# Designing a minibinder against AlkB

The target was the alkylated DNA repair dioxygenase AlkB.

Target sequence: MAPDPLALFDSGPQTLIQDDQGGVVYRPGWLDAAQAQRWFERLRDQIPWQHQRRMMYEREVDVPRLMAHYRHDDPALHPILKVALRSVEQASGVAFTSLGLNYYRDGQDSVAPHHDRLEDLMPGYPIVLLSLGATRTMRISRQQPPRHRIDIDLQAGSLLTMSYASQLQYLHGIPKQSAALLPRISIAFRVRPRAPASPSPPLPRPTAP

Starting binder sequence: MTREEEILISYIEDVLEYYEEFKQKLIEFKEKVKSGELDGKSFEEIIEEAKLIVKDFENNLEWAYEAAMYILEQ

Co-folded model of the target and the binder:
Amino acid sequence: MAPDPLALFDSGPQTLIQDDQGGVVYRPGWLDAAQAQRWFERLRDQIPWQHQRRMMYEREVDVPRLMAHYRHDDPALHPILKVALRSVEQASGVAFTSLGLNYYRDGQDSVAPHHDRLEDLMPGYPIVLLSLGATRTMRISRQQPPRHRIDIDLQAGSLLTMSYASQLQYLHGIPKQSAALLPRISIAFRVRPRAPASPSPPLPRPTAP
Amino acid sequence: MTREEEILISYIEDVLEYYEEFKQKLIEFKEKVKSGELDGKSFEEIIEEAKLIVKDFENNLEWAYEAAMYILEQ
């Protein structure tokens, strides 16, 4: 069989992992390239990017990337993030409550292999990742043998949907790459669970410690 | 087999898989040099490509270790 060379570059949805909750699906070209570039430039310049720190080998070190986080209803939510949220909600049929942003300054900024904390996710609801700026490899691998590794290049304007179930079985992250890579922004949309009901009503927040 | 032994074996398997990929990339790069495919590049450009293959392997080893430690800490 002689395959159509253009079929080898299919830009439609690509199922990377199948499961009962939608799996992991990559959609290149979801956002128009020119608009993806405009969104990247505006968010790069206008989001108040923050360093985060963690303990590593009993030393406090900077997490190798910059970050920002917003609730969906934050009155300070950037207009582009409002449009992105509505667009992703329309595409997925899911009402997301949280936007997590990462800014990768070059290929040395990274995310170590992990899964999302399950207690921070509403069961059965996906995580959606919008990518802007430079293409970066995301690595997905099973936590338990047999270990299956998938590397996917997340292009500007692409959408990646990850099922809740995938967080039970797989790790993901952004491996380090060349320091010559240009910056990338990711926007992760999540549905956060509500706090469990309590038999005691919550007290008003105190005005002093 | 204990949980820790399973994690260690999985880590070793990841390292071996990355090693095989690294070996194949070096073999392919060597063949490009021998074939003349890279003759249009300066020697500095060529050696830099080789260094990137080595750096990629180092990053993959770091990834394998970080994954094992993450799983252990769960």

All structures and outcomes described here are computational predictions, and none has been checked by experiment.

## 1. Glu21Arg and Asn59Gln

Together, Glu21Arg and Asn59Gln were predicted to weaken binding relative to the starting design. On the binder's first helix, Glu21 had formed a salt bridge with target Arg149. Arginine paired with target Asp151 instead, but brought positive charge close to target Arg139. On the second helix, Gln59 still rested against target Lys176 but lacked asparagine's hydrogen bond to its backbone, and binder Glu62 lost its salt bridge to that lysine. Either mutation could have been responsible, and the starting design remained the baseline.

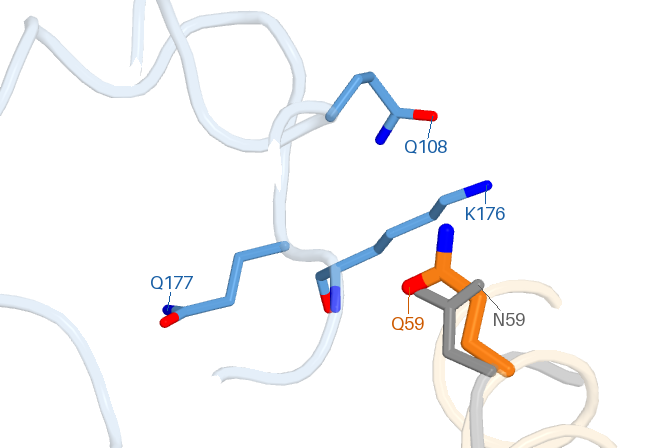
Asn59Gln near target Lys176 and Gln177, with the old side chain in gray, the new one in orange and target residues in blue. Here and below, any dashes link polar atoms that lie close in one sampled model; some don't hold up in repeat predictions, and the text doesn't count them.

## 2. Glu66Met

Glu66Met left predicted binding about the same. Glu66, on the second helix, had leaned on target Pro113, and methionine also reached Ala112. Both side chains offer methylene groups to this small nonpolar surface, which may explain why the charge mattered little. The baseline kept glutamate.

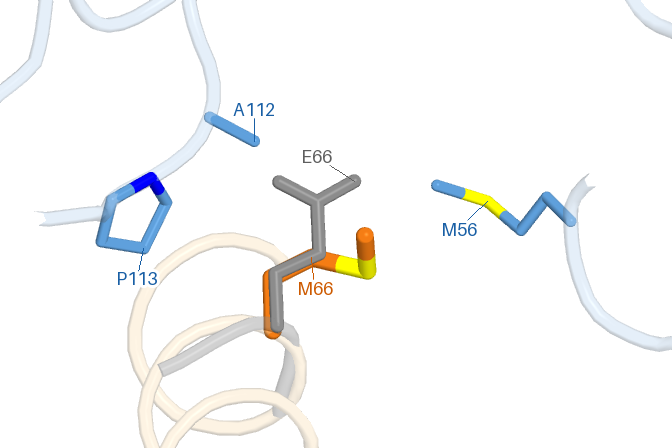
Glu66Met beside target Met56, Ala112 and Pro113.

## 3. Tyr70Leu

With Tyr70Leu, the modelled interaction got weaker. Near the end of the second helix, Tyr70 had lain against target His114, His115 and Leu171 and hydrogen-bonded to the His115 backbone. Leucine retained His114 and Leu171 but no longer engaged His115, and a new hydrogen bond from binder Gln74 to target Gln143 did not compensate. The shorter side chain probably could not span the patch as the ring had, so tyrosine stayed.

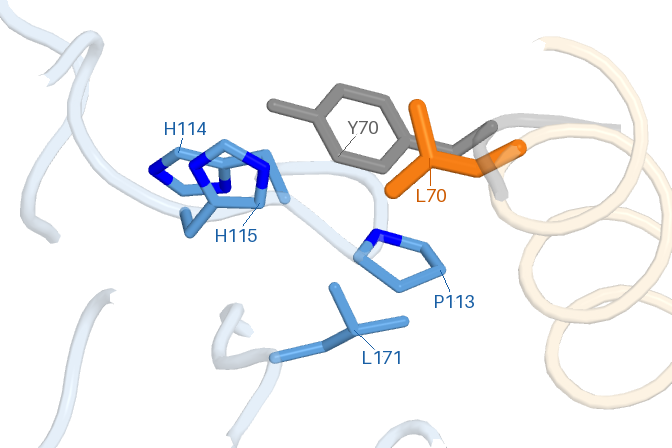
Tyr70Leu among target Pro113, His114, His115 and Leu171.

## 4. Trp63Leu

The Trp63Leu variant scored far below the baseline. Trp63 projected from the second helix onto target Pro113, Arg139, Gly173 and Pro175. With leucine there, the binder could not be placed reliably, so no new contacts could be read. Prolines, glycine and the face of an arginine make good partners for a flat aromatic ring, and a smaller, branched side chain likely fitted them poorly. The mutation was dropped.

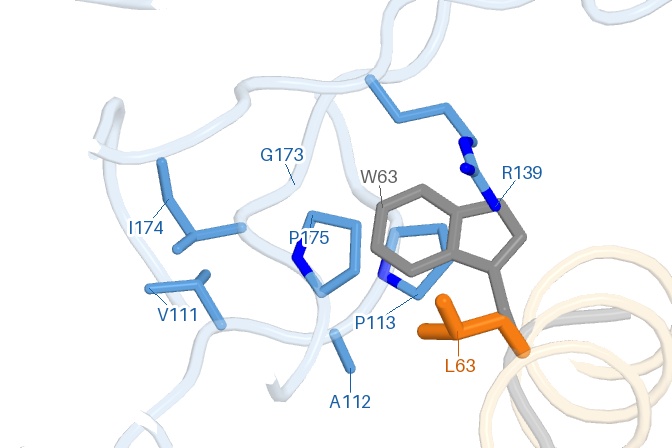
Trp63Leu with target Pro113, Arg139, Gly173 and Pro175.

## 5. Glu13Asp and Ala67Arg

Combining Glu13Asp with Ala67Arg was predicted to strengthen binding. Glu13, on the first helix, had made no lasting contact, whereas Asp13 settled against target Arg147. Binder Asp14 stopped packing on that arginine, and binder Glu17 gained a salt bridge to it.

On the second helix, Ala67 had touched only target Pro113. Arginine kept that contact and was long enough to hydrogen-bond to target Ser141 and the backbone of Arg142. Both helices thus gained plausible attachments, though neither mutation could be credited alone. This variant became the baseline.

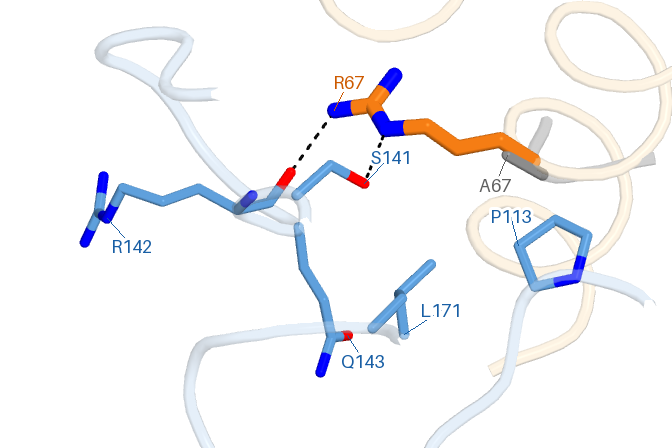
Ala67Arg alongside target Pro113, Ser141 and Arg142.

## 6. Asp13Gly and Arg67Tyr

The binder carrying Asp13Gly and Arg67Tyr was predicted to bind more weakly. Gly13 gave up the contact with target Arg147, and binder Glu17 lost its salt bridge there. Tyr67 actually touched more of the target than arginine had, packing against Pro113, Ser141, Arg147 and Leu171 and hydrogen-bonding to the backbones of Ser141 and Arg142. The cost may have come from glycine, which tends to destabilize helices, or from losing the charge at 67. Neither mutation was kept.

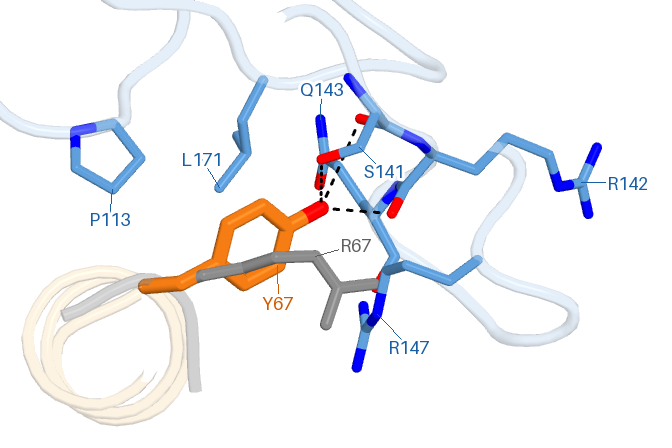
Arg67Tyr with target Pro113, Ser141, Arg142, Arg147 and Leu171.

## 7. Leu52Arg and Arg67Leu

Leu52Arg with Arg67Leu scored below the baseline. Leu52, early in the second helix, had only grazed target Ser178, and arginine found no stable partner. Leu67 sat against target Pro113, Ser141 and Leu171 but could not supply arginine's hydrogen bonds, while binder Tyr70 lost its bond to the target His115 backbone. Position 52 was peripheral, making 67 the likelier cause, although this pairing could not establish it. The baseline was unchanged.

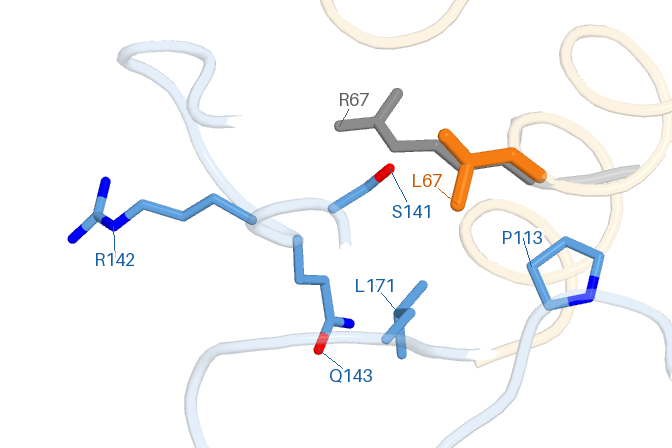
Arg67Leu near target Pro113, Ser141, Arg142 and Leu171.

## 8. Tyr18Glu and Gln74His

Introducing Tyr18Glu and Gln74His made the modelled interaction much weaker. Tyr18, on the first helix, had packed against target Arg139 and Arg149 and hydrogen-bonded to Arg139. Glutamate formed salt bridges with both, but the ring's packing disappeared, as did the hydrogen bond from binder Asn60 to Arg139. At the binder's C-terminus, His74 failed to maintain glutamine's hydrogen bond to target His115.

Exposed salt bridges compete with water, so they may have been a poor exchange for a ring that covered the arginines. The share due to His74 was unresolved, and both mutations were discarded.

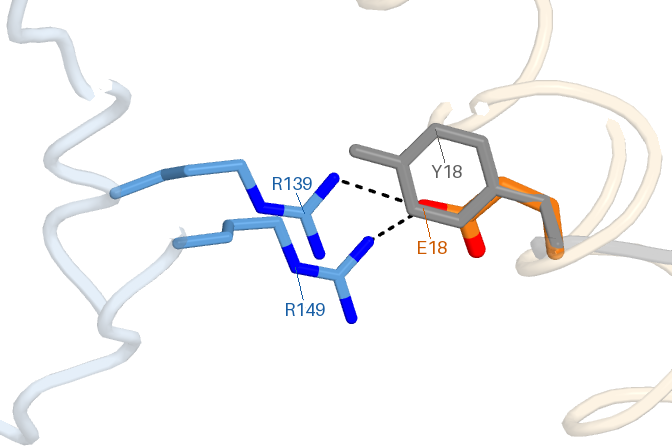
Tyr18Glu facing target Arg139 and Arg149.

## 9. Trp63Phe

The Trp63Phe variant was predicted to bind more tightly. Phenylalanine met the same target residues as tryptophan: Pro113, Arg139, Gly173 and Pro175. Nearby, binder Glu62 gained packing against target Lys176, and binder Glu66 against Ala112. The backbone of binder Ser10 also formed a hydrogen bond with target Arg147, although binder Tyr70 lost its bond to the His115 backbone. The smaller ring may have preserved the aromatic fit while letting its neighbors settle closer. Phe63 joined Asp13 and Arg67 in the new baseline.

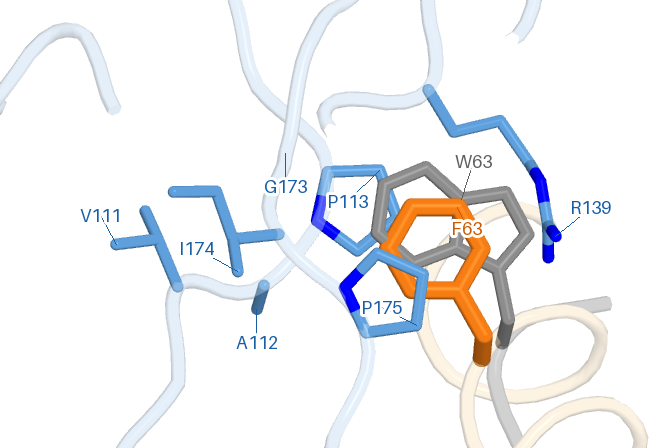
Trp63Phe amid target Pro113, Arg139, Gly173 and Pro175.

## 10. Asp14Glu and Tyr70Arg

Asp14Glu and Tyr70Arg together were predicted to weaken binding sharply. Asp14 had formed a salt bridge from the first helix to target Arg147, and Tyr70 had covered target His114, His115 and Leu171. The variant had no dependable binding arrangement to inspect. Replacing a ring with a flexible cation seemed more disruptive than lengthening an acid, but the two effects could not be separated. The baseline stood.

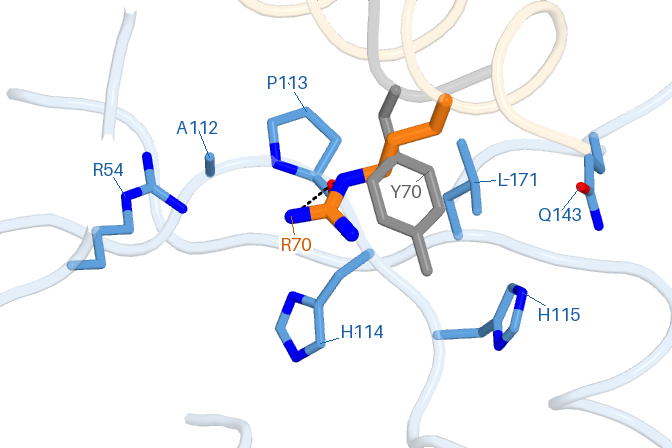
Tyr70Arg with target His114, His115 and Leu171.

## 11. Phe63Glu and Glu73Ala

Paired with Glu73Ala, Phe63Glu scored well below the baseline. Binder position 73, at the end of the second helix, made no persistent target contact as either residue. Glu63 retained target Pro113 and formed a salt bridge with Arg139, but left Gly173 and Pro175 behind. Binder Glu62 and Glu66 also lost packing against target Lys176 and Pro113, respectively. A carboxylate probably suited this largely nonpolar site poorly despite the nearby arginine. Neither mutation was carried forward.

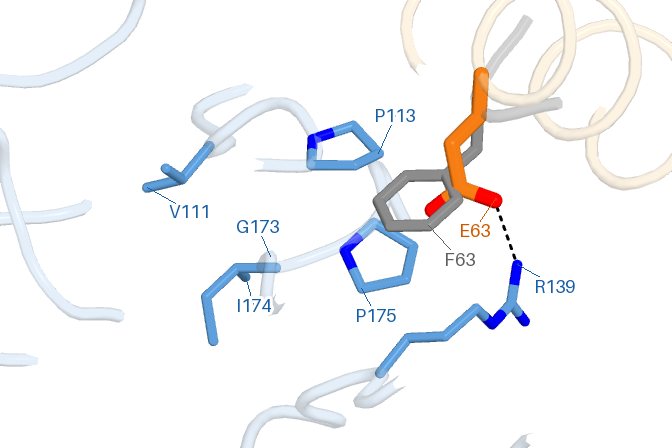
Phe63Glu near target Pro113, Arg139, Gly173 and Pro175.

## 12. Phe63Met and Tyr70Ser

The modelled interaction became far weaker with Phe63Met and Tyr70Ser. Met63 touched the same target residues as phenylalanine. Ser70 hydrogen-bonded to the target Pro113 backbone but abandoned His114, His115 and Leu171, and binder Gln74 switched its hydrogen bond from target His115 to Gln143. Both aromatic rings had left the second helix at once, so either loss could have contributed. The baseline retained them.

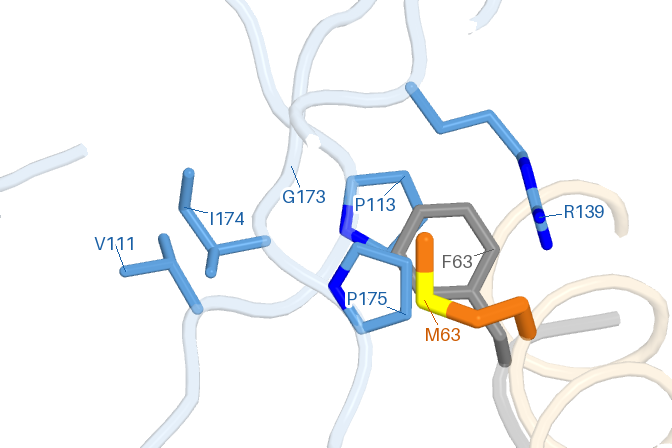
Phe63Met beside target Pro113, Arg139, Gly173 and Pro175.

## 13. Phe63Met and Gln74Thr

A variant with Phe63Met and Gln74Thr was predicted to bind much more weakly. Methionine kept phenylalanine's partners and added target Ile174. The shorter Thr74 lost the hydrogen bond to target His115 and merely brushed Gln143. Binder Tyr70 regained its bond to the His115 backbone, but the Ser10 bond to target Arg147 and the Glu62 packing against target Lys176 disappeared. With tyrosine intact this time, suspicion of methionine grew, though Thr74 could also have contributed. Both mutations were rejected.

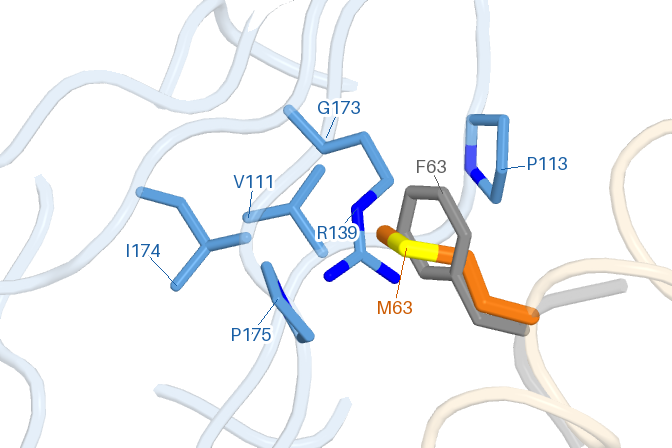
Phe63Met with target Pro113, Arg139, Gly173, Ile174 and Pro175.

## 14. Asp13Trp and Phe63Met

Asp13Trp combined with Phe63Met scored far below the baseline. Trp13 lay against target Arg147, as aspartate had. Met63 again added target Ile174 to phenylalanine's partners, and binder Glu62 again lost its packing against target Lys176. These contacts did little to explain so large a drop. Methionine was never tested alone, but its poor showing with three different companions suggested that a flexible chain could not replace a rigid ring here. The baseline held.

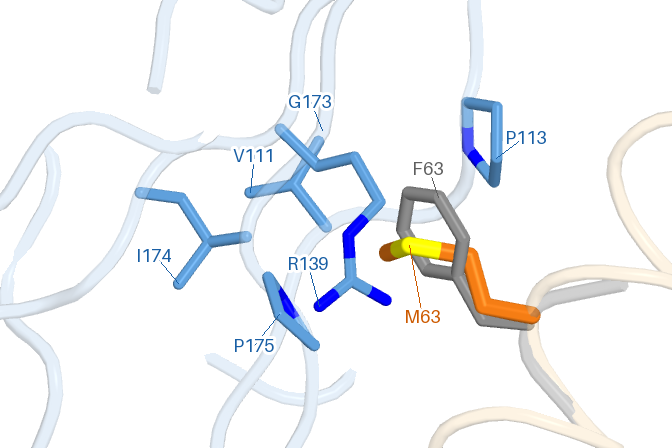
Phe63Met among target Val111, Pro113, Arg139, Gly173, Ile174 and Pro175.

## 15. Asp13Leu and Arg67Lys

Predicted binding was essentially unchanged by Asp13Leu and Arg67Lys. Leu13 maintained the contact with target Arg147. Lys67 kept target Pro113 and lost the hydrogen bonds to Ser141 and Arg142, but it also avoided arginine's close approach to the similarly charged target Arg147. Binder Tyr70 recovered its bond to the target His115 backbone. Gains and losses may have cancelled, and Arg67's hydrogen bonds appeared not to be indispensable. Asp13 and Arg67 stayed in the baseline.

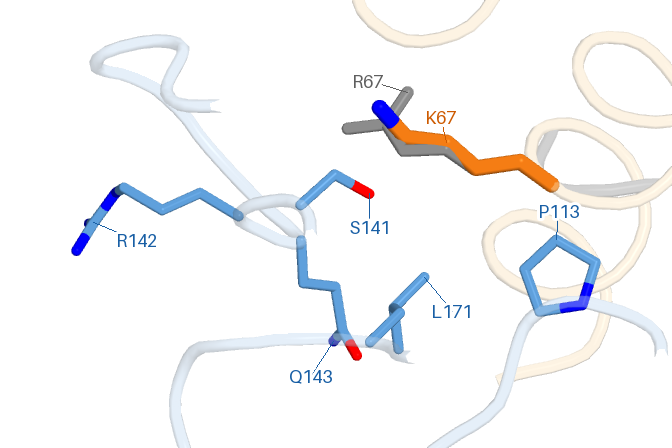
Arg67Lys near target Pro113, Ser141 and Arg142.

## 16. Glu17Trp and Phe63Asn

Glu17Trp together with Phe63Asn was predicted to weaken binding greatly. Glu17 had linked the first helix to target Arg147 and Arg149 through salt bridges, which tryptophan cannot form. Asparagine put a small polar group where the ring had met target Pro113, Arg139, Gly173 and Pro175. No trustworthy model of the complex emerged, and either mutation could have been to blame. Neither was adopted.

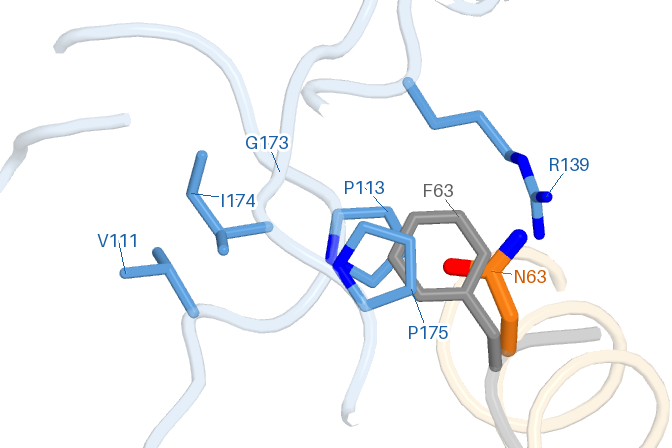
Phe63Asn with target Pro113, Arg139, Gly173 and Pro175.

## The final design

The best design was variant 9, carrying Glu13Asp, Trp63Phe and Ala67Arg. It was predicted to bind far more tightly than the starting design, with a confidently modelled interface.

Final binder sequence: MTREEEILISYIDDVLEYYEEFKQKLIEFKEKVKSGELDGKSFEEIIEEAKLIVKDFENNLEFAYERAMYILEQ

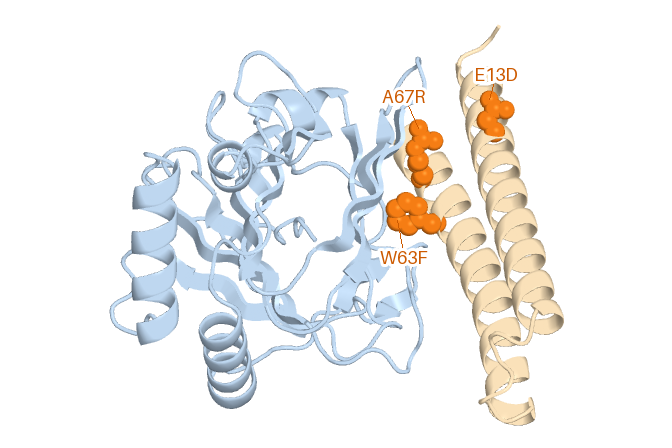
The whole final complex, with the target in pale blue, the binder in pale orange and the side chains that differ from the start as orange spheres.

## What AlkB wants from a binder

Above all, the predictions favored an aromatic ring at binder position 63, against target Pro113, Arg139, Gly173 and Pro175, with phenylalanine ahead of tryptophan. Every variant with a nonaromatic residue there fared far worse. They also favored tyrosine at 70, over target His114, His115 and Leu171, and, on evidence from a paired mutation, tyrosine at 18, against target Arg139 and Arg149.

Around these rings, the best-scoring design set acids at binder positions 14, 17 and 21 opposite target Arg147 and Arg149, with Asp13 packing on Arg147. Binder Asn59 and Glu62 engaged target Lys176, and Gln74 reached target His115. A long basic residue appeared to suit position 67, while 66 accepted glutamate or methionine. Most of these preferences were tentative, because the mutations came in pairs.

The predictions argued against trading the rings for aliphatic chains or salt bridges and, less firmly, against glycine at 13 or positive charge at 21. Touching more target residues was no assurance of a stronger modelled interaction.